The target is a histidine phosphatase family protein from Cellvibrionales.

Target sequence: MTQTCVTTIDLLRHGECEGGLIFRGHTDSPLSDLGWQQMQQAIAAYPQPATHWQQIISSPLQRCSAFALQLSQNHNAALLLKPGLQEISFGDWDGCLTEQVQQQQPTAVSNFWQNPAKHTPPNGEPLTAFQQRVVHSWQKLVEQHRGEHSLVVSHGGVIRIILAHILQMPLRPLSYLSVPHACLSQIKIFQQAGSPDWPQLIFHQPLAQQHNS

Starting binder: DIVDGFRLAMALLGDDEQVPHMVRLFGEEIRKYSPEEKEEVLERMKEVYGNDEELIEIFKSVMK

The predicted pose of the binder on its target:
Amino acid sequence: MTQTCVTTIDLLRHGECEGGLIFRGHTDSPLSDLGWQQMQQAIAAYPQPATHWQQIISSPLQRCSAFALQLSQNHNAALLLKPGLQEISFGDWDGCLTEQVQQQQPTAVSNFWQNPAKHTPPNGEPLTAFQQRVVHSWQKLVEQHRGEHSLVVSHGGVIRIILAHILQMPLRPLSYLSVPHACLSQIKIFQQAGSPDWPQLIFHQPLAQQHNS
Amino acid sequence: DIVDGFRLAMALLGDDEQVPHMVRLFGEEIRKYSPEEKEEVLERMKEVYGNDEELIEIFKSVMK
């Protein structure tokens, strides 16, 4: 019988944030009261028998790390902050109202609408660099926590990149993946000597339906 | 096409509460296009977002 090591990683997107209608990449908006409630609801609705995470791994941005800290204390789990799990940087646009950027830089915004994979916001993170950063961070955390069950608290863009990576999707169809606030996903990686790792998406669970527009 | 680009941009922005606002901004950009181009973009938006009738009505009203 072949020995298989199973690494389990849950992914949780942060909840709703304060801060208005901005480009929110590295801008460190806090969770709103609703955002806290969304993330608490997601954990309460965990769809498998009670489990204990060996560690909680988080983006250092407070919309992720504030909840991750509270959860780590409640579950007596290690908290690990990983800068590689931060959202894409929008550079000069970060923290700016989206409407104002469109008024002030209409050509740059038009180019971004046409192809964000080709047109990077000024001083921003190119999408391919973001993809490489996230995939590298994912591969490292899978190896570092081999055979364990971890929870990763991160962002919609990061989670889309991870899911696309394990499903072998190209970059442009990232929008095919719906990752709403506080969406919870589980990936298992089946690891066997002499064979490539075999990742599997086990579940993808948005919050129970709430009114949104 | 520009709708595929918009979808990718929305995935990168990731804020659910910004979606109607961003559709309005996109519609304002499309308003500048020729009538033929507007109709092509509207058809594509319906293909992509047609299950969200409210969102499509926002886009239609702004792009005119």

All structures and binding outcomes here are computed, and none comes from an experiment.

## Mutant 1

What does D1A/L8A/E17K do to the binder?

It is predicted to impair binding severely, leaving no reliable pose. Alanine shortens binder L8, which packs from helix 1 against target P116, L127 and L174. That loss may outweigh relieving binder E17's repulsion from target E16, but the mutations' effects cannot be separated.

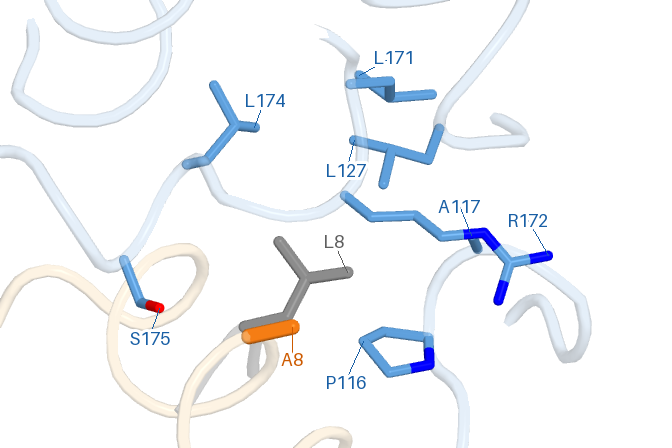
L8A is shown near target P116, L127 and L174, with the old side chain gray, the new one orange and target residues blue. In every panel, a dashed line is a polar contact in that particular model; only those that persist from model to model count as bonds in the text.

## Mutant 2

How does F6I/R7Y/D16S fare?

It is computed to be highly unfavorable, and the binder's placement becomes uncertain. In helix 1, binder F6 originally lies against target W113, and binder R7 against target Y176. Disturbing these contacts plausibly matters more than replacing the binder's peripheral D16.

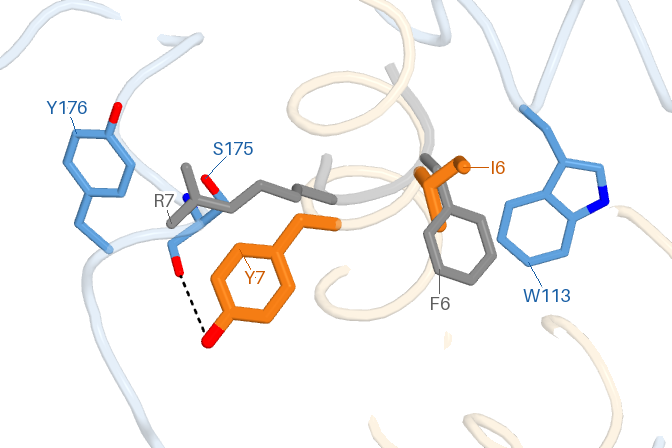
F6I and R7Y appear with target W113 and Y176.

## Mutant 3

What follows from H21N, in binder helix 2?

The mutation is predicted to be neutral and is not kept. Like histidine, asparagine touches target L21 and hydrogen-bonds to target T98. New links from binder Q18 and R24 to target T98 and E99, respectively, bring no clear advantage.

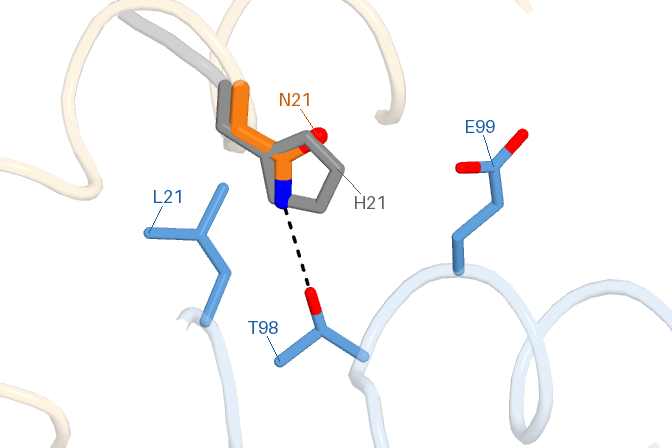
H21N is drawn with target L21, T98 and E99.

## Mutant 4

And H21F, at the same position?

It is predicted to be harmless, but is not adopted. Phenylalanine trades histidine's contacts for packing against target T98, E99 and Q102. Binder Q18 gains a hydrogen bond while binder L13 and L25 lose some packing, so the changes may cancel.

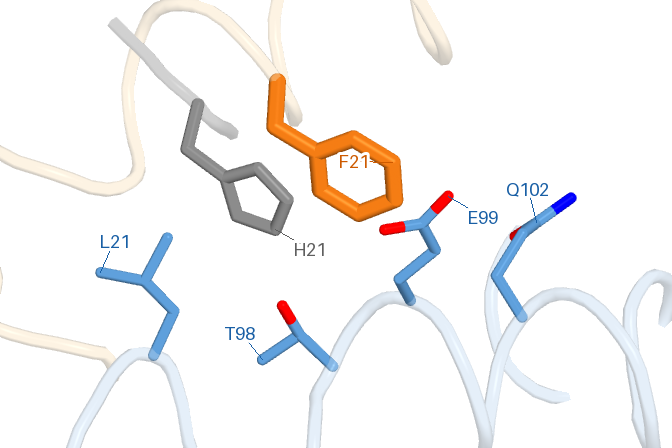
H21F appears beside target T98, E99 and Q102.

## Mutant 5

What is the effect of L8Q/A11W/M22S?

The combination is predicted to be strongly deleterious. Binder Q8 hydrogen-bonds to the backbone of target R172 but gives up target L127 and L174. Binder S22 loses methionine's contacts with target T98 and W113. Lost hydrophobic packing probably outweighs binder W11's added contact with target S178.

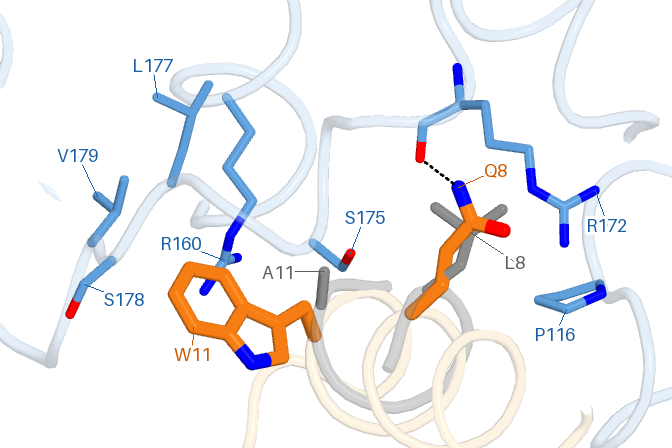
A11W and L8Q are shown with target P116, R160, R172 and S178.

## Mutant 6

How does the binder respond to L8P?

Binding is predicted to be greatly impaired, with no dependable pose. Proline removes the leucine that meets target P116, L127 and L174 and, lacking a backbone NH, may also distort binder helix 1.

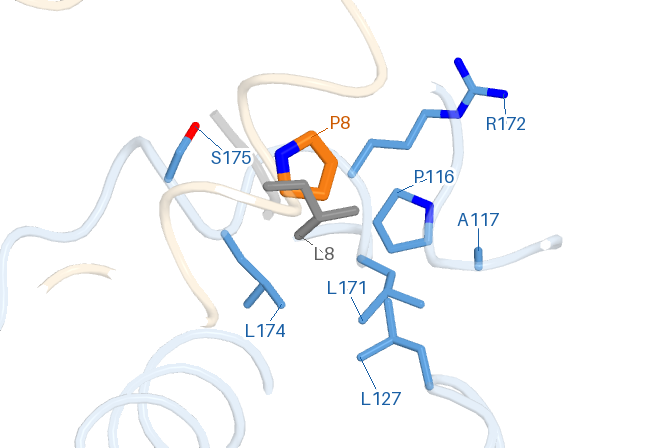
L8P is drawn among target P116, L127 and L174.

## Mutant 7

Does P20E, in binder helix 2, change binding?

It is predicted to be neutral, and proline stays. Neither residue contacts the target consistently, which probably explains the tolerance.

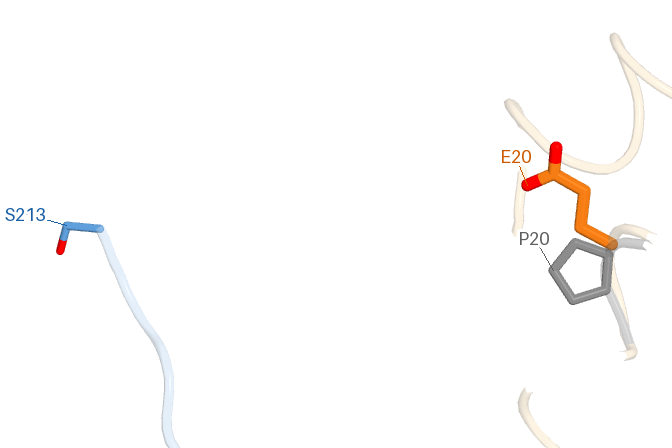
P20E appears with target S213.

## Mutant 8

What happens with L12Y, in binder helix 1?

This is computed to be very unfavorable, and no convincing complex emerges. The leucine rests against target P116 and L127, a nonpolar patch that may not accommodate tyrosine's larger ring and hydroxyl.

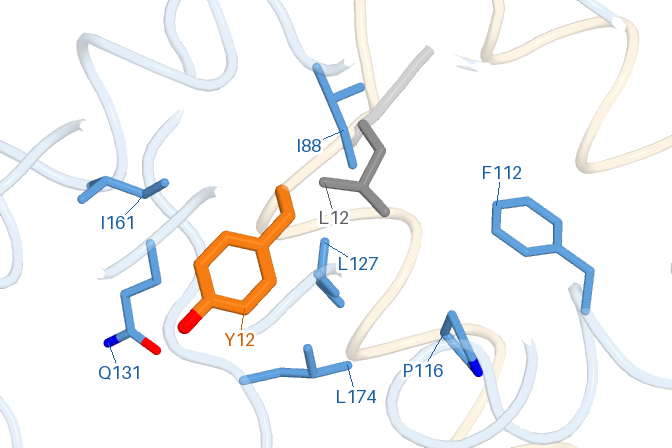
L12Y is shown among target F112, P116 and L127.

## Mutant 9

What about neighboring A11Q?

It is predicted to be very harmful. Glutamine still touches target R160 but loses alanine's backbone hydrogen bond to it and the contact with target S175. Binder A9, L12 and L13 also shed contacts, suggesting that extra bulk here displaces the helix.

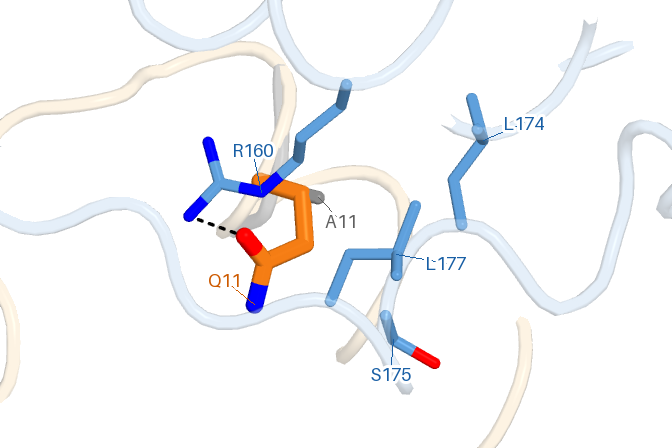
A11Q is drawn beside target R160 and S175.

## Mutant 10

How does E28L, in binder helix 2, turn out?

It is predicted to impair binding sharply, leaving the pose unresolved. The glutamate only grazes target Q102, so contacts do not explain this result.

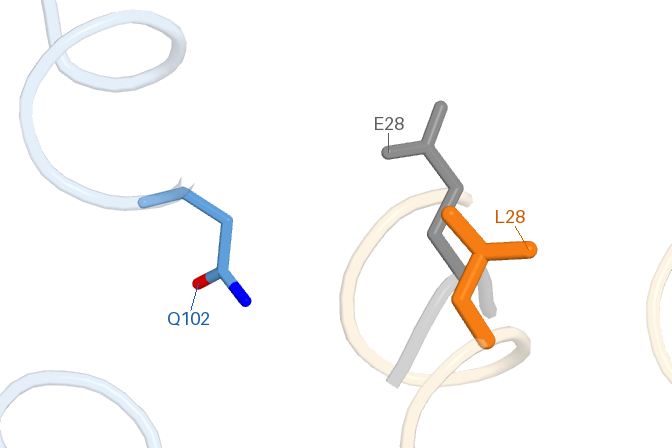
E28L appears with target Q102.

## Mutant 11

What does I2N do at the start of binder helix 1?

A strongly deleterious effect is predicted, without a trustworthy pose. Isoleucine leans against target Q114, and polar asparagine may support that packing, or the helix itself, less well.

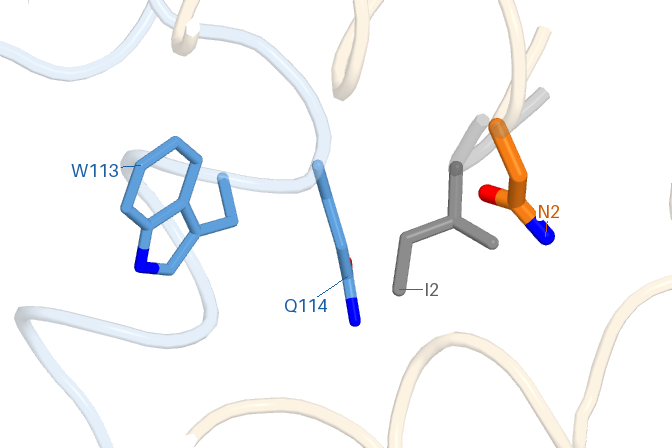
I2N is shown near target W113 and Q114.

## Mutant 12

How does I2M/F6K/R7K compare with the best design so far?

It is computed to be far less favorable and cannot be placed reliably. The original residues meet target Q114, W113 and Y176, respectively. Replacing an aromatic ring with charged lysine beside the tryptophan is a plausible cause, though not tested alone.

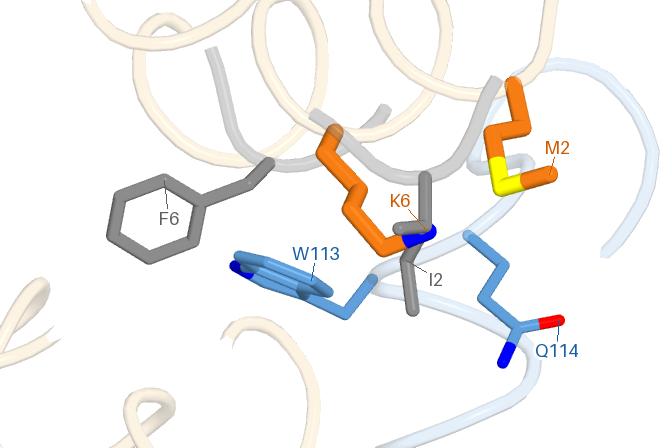
F6K and I2M are drawn with target W113 and Q114.

## Mutant 13

What comes of G5R/P20S/E29L?

Together they are predicted to be highly harmful, with no settled pose. Binder G5, in helix 1, skims target W113, Q114, P116 and R172, where arginine may not fit. Leucine also cannot make binder E29's side-chain hydrogen bond to target S110. Either could contribute.

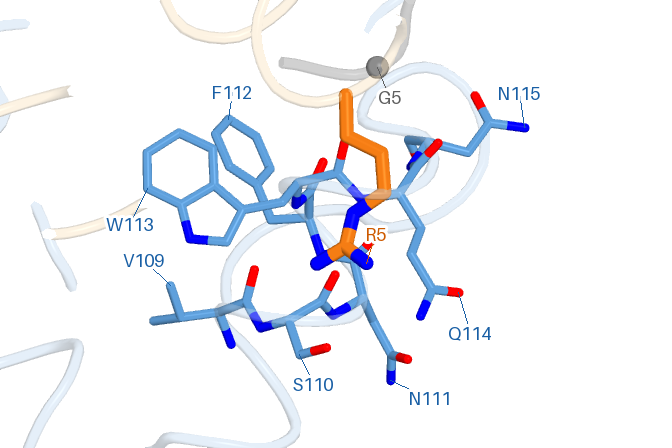
G5R, with the mutant laid onto the earlier design's pose, appears near target F112, W113 and Q114.

## Mutant 14

What does E29D do in binder helix 2?

It is predicted to improve binding, and replaces the starting binder as the best design so far. Aspartate keeps the hydrogen bond and packing with target S110 and also touches target W113. Binder K32 and Y33 gain hydrogen bonds to target S110 and Q114, respectively, suggesting that the shorter side chain lets this region settle closer.

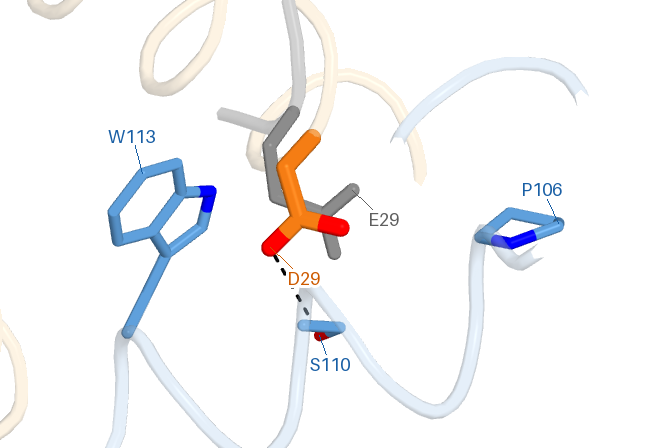
E29D is shown with target P106, S110 and W113.

## Mutant 15

On that background, how does D16V/L25F/D29K fare?

It is predicted to be severely deleterious, and the pose becomes doubtful. Lysine replaces the aspartate bonded to target S110, while phenylalanine may crowd binder L25's site against target T98, E99 and Q102. Binder D16 makes only glancing contacts, but no single cause is isolated.

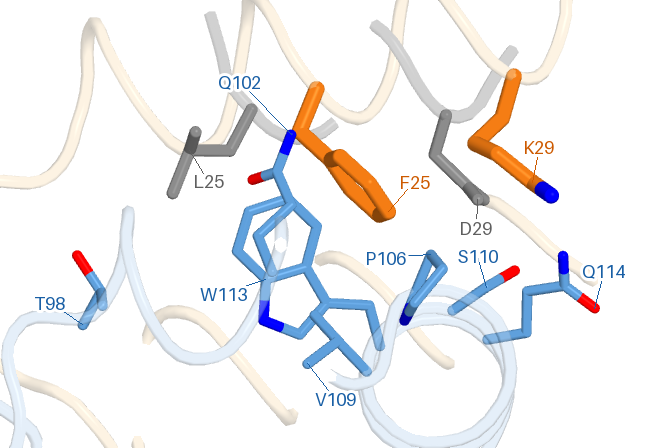
L25F and D29K appear with target T98, Q102, S110 and W113.

## Mutant 16

What is the outcome of E28Q?

It is predicted to be harmless and is not carried forward. Glutamine, like glutamate, just brushes target Q102. The contrast with E28L suggests that polarity matters more than charge here.

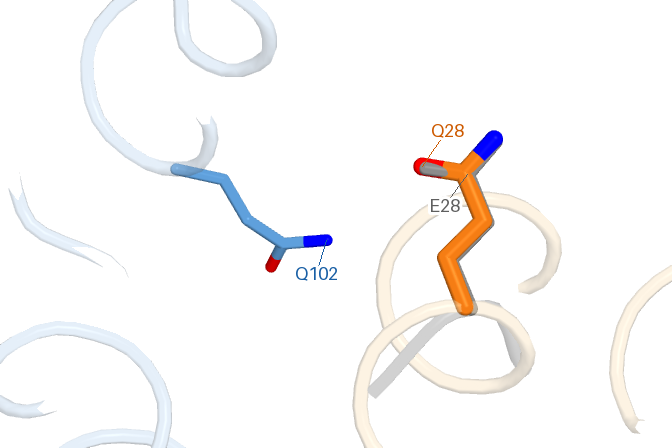
E28Q is drawn beside target Q102.

## Mutant 17

What follows from R7H/A11Y/L13H, all in binder helix 1?

The set is computed to be strongly unfavorable, giving no well-defined complex. Tyrosine adds bulk beside target R160 and S175, echoing A11Q. The histidines may also disturb binder R7's packing with target Y176 and binder L13's with target F23 and F90.

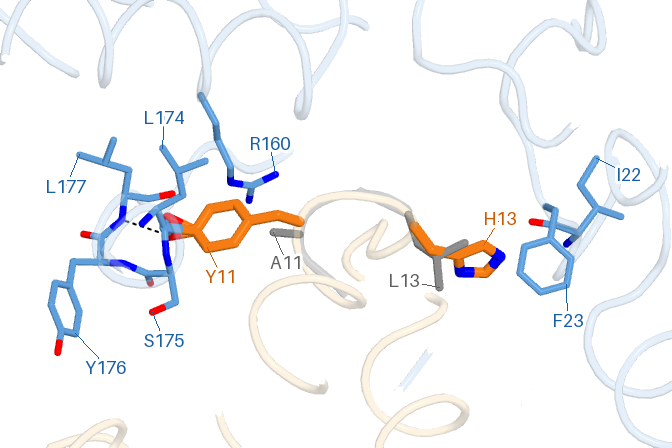
A11Y and L13H are shown with target F23, R160 and S175.

## Mutant 18

What does L13I/H21E/S34P do?

It is predicted to be beneficial, and all three mutations are kept. Binder I13 retains target F23 and F90 and adds target W113, perhaps fitting this aromatic cluster better. Binder E21 still touches target L21, but loses the hydrogen bond to target T98 and lies near like-charged target E99, which gains a salt bridge with binder R24. Binder loop position 34 remains without a steady contact, and binder K32 loses its hydrogen bond to target S110. No one mutation can be credited.

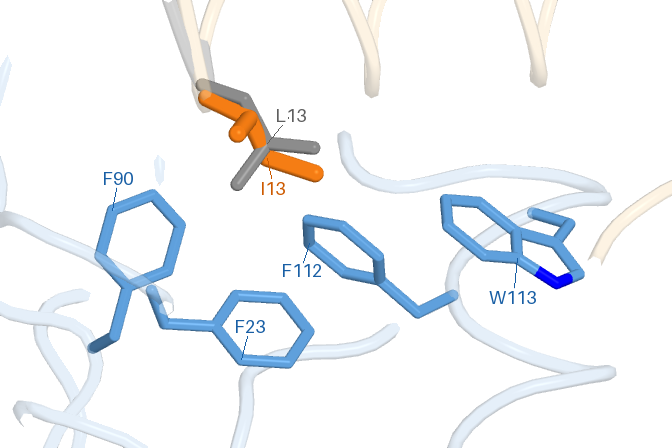
L13I appears among target F23, F90 and W113.

## The resulting design

The best design overall carries L13I/H21E/E29D/S34P and is predicted to bind far better than the starting binder, with a confidently modelled interface.

Final binder: DIVDGFRLAMALIGDDEQVPEMVRLFGEDIRKYPPEEKEEVLERMKEVYGNDEELIEIFKSVMK

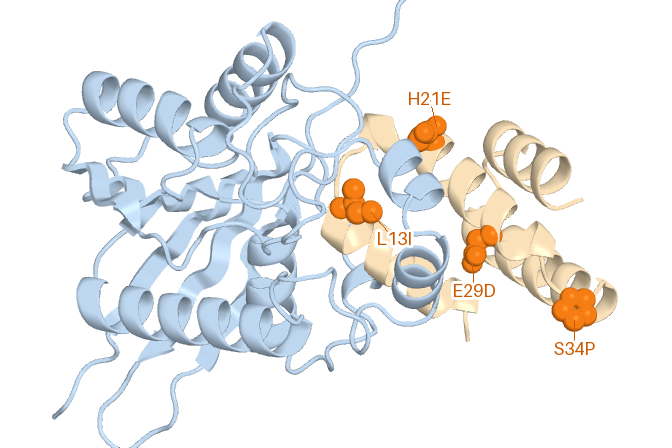
The final complex shows the target in pale blue and the binder in pale orange, with side chains that differ from the start as orange spheres.

## What this target wants

The predictions favor a hydrophobic face on binder helix 1: I2 against target Q114, F6 against target W113, leucines at 8 and 12 against target P116 and L127, and a branched aliphatic residue at 13 against target F23 and F90. They favor small alanine at binder position 11 and, less certainly, glycine at 5. In the following loop, binder D15, never varied, forms salt bridges with target R13 and R24.

On binder helix 2, aspartate is favored at 29, beside target S110 and W113. Binder M22 and L25 supply nonpolar packing around target T98, though neither is tested alone. Binder positions 20 and 21 tolerate change, while 28 appears to need a polar residue.

The predictions argue against proline at binder position 8, added bulk at 11 or 12, leucine at 28, and polar replacements on helix 1's hydrophobic face.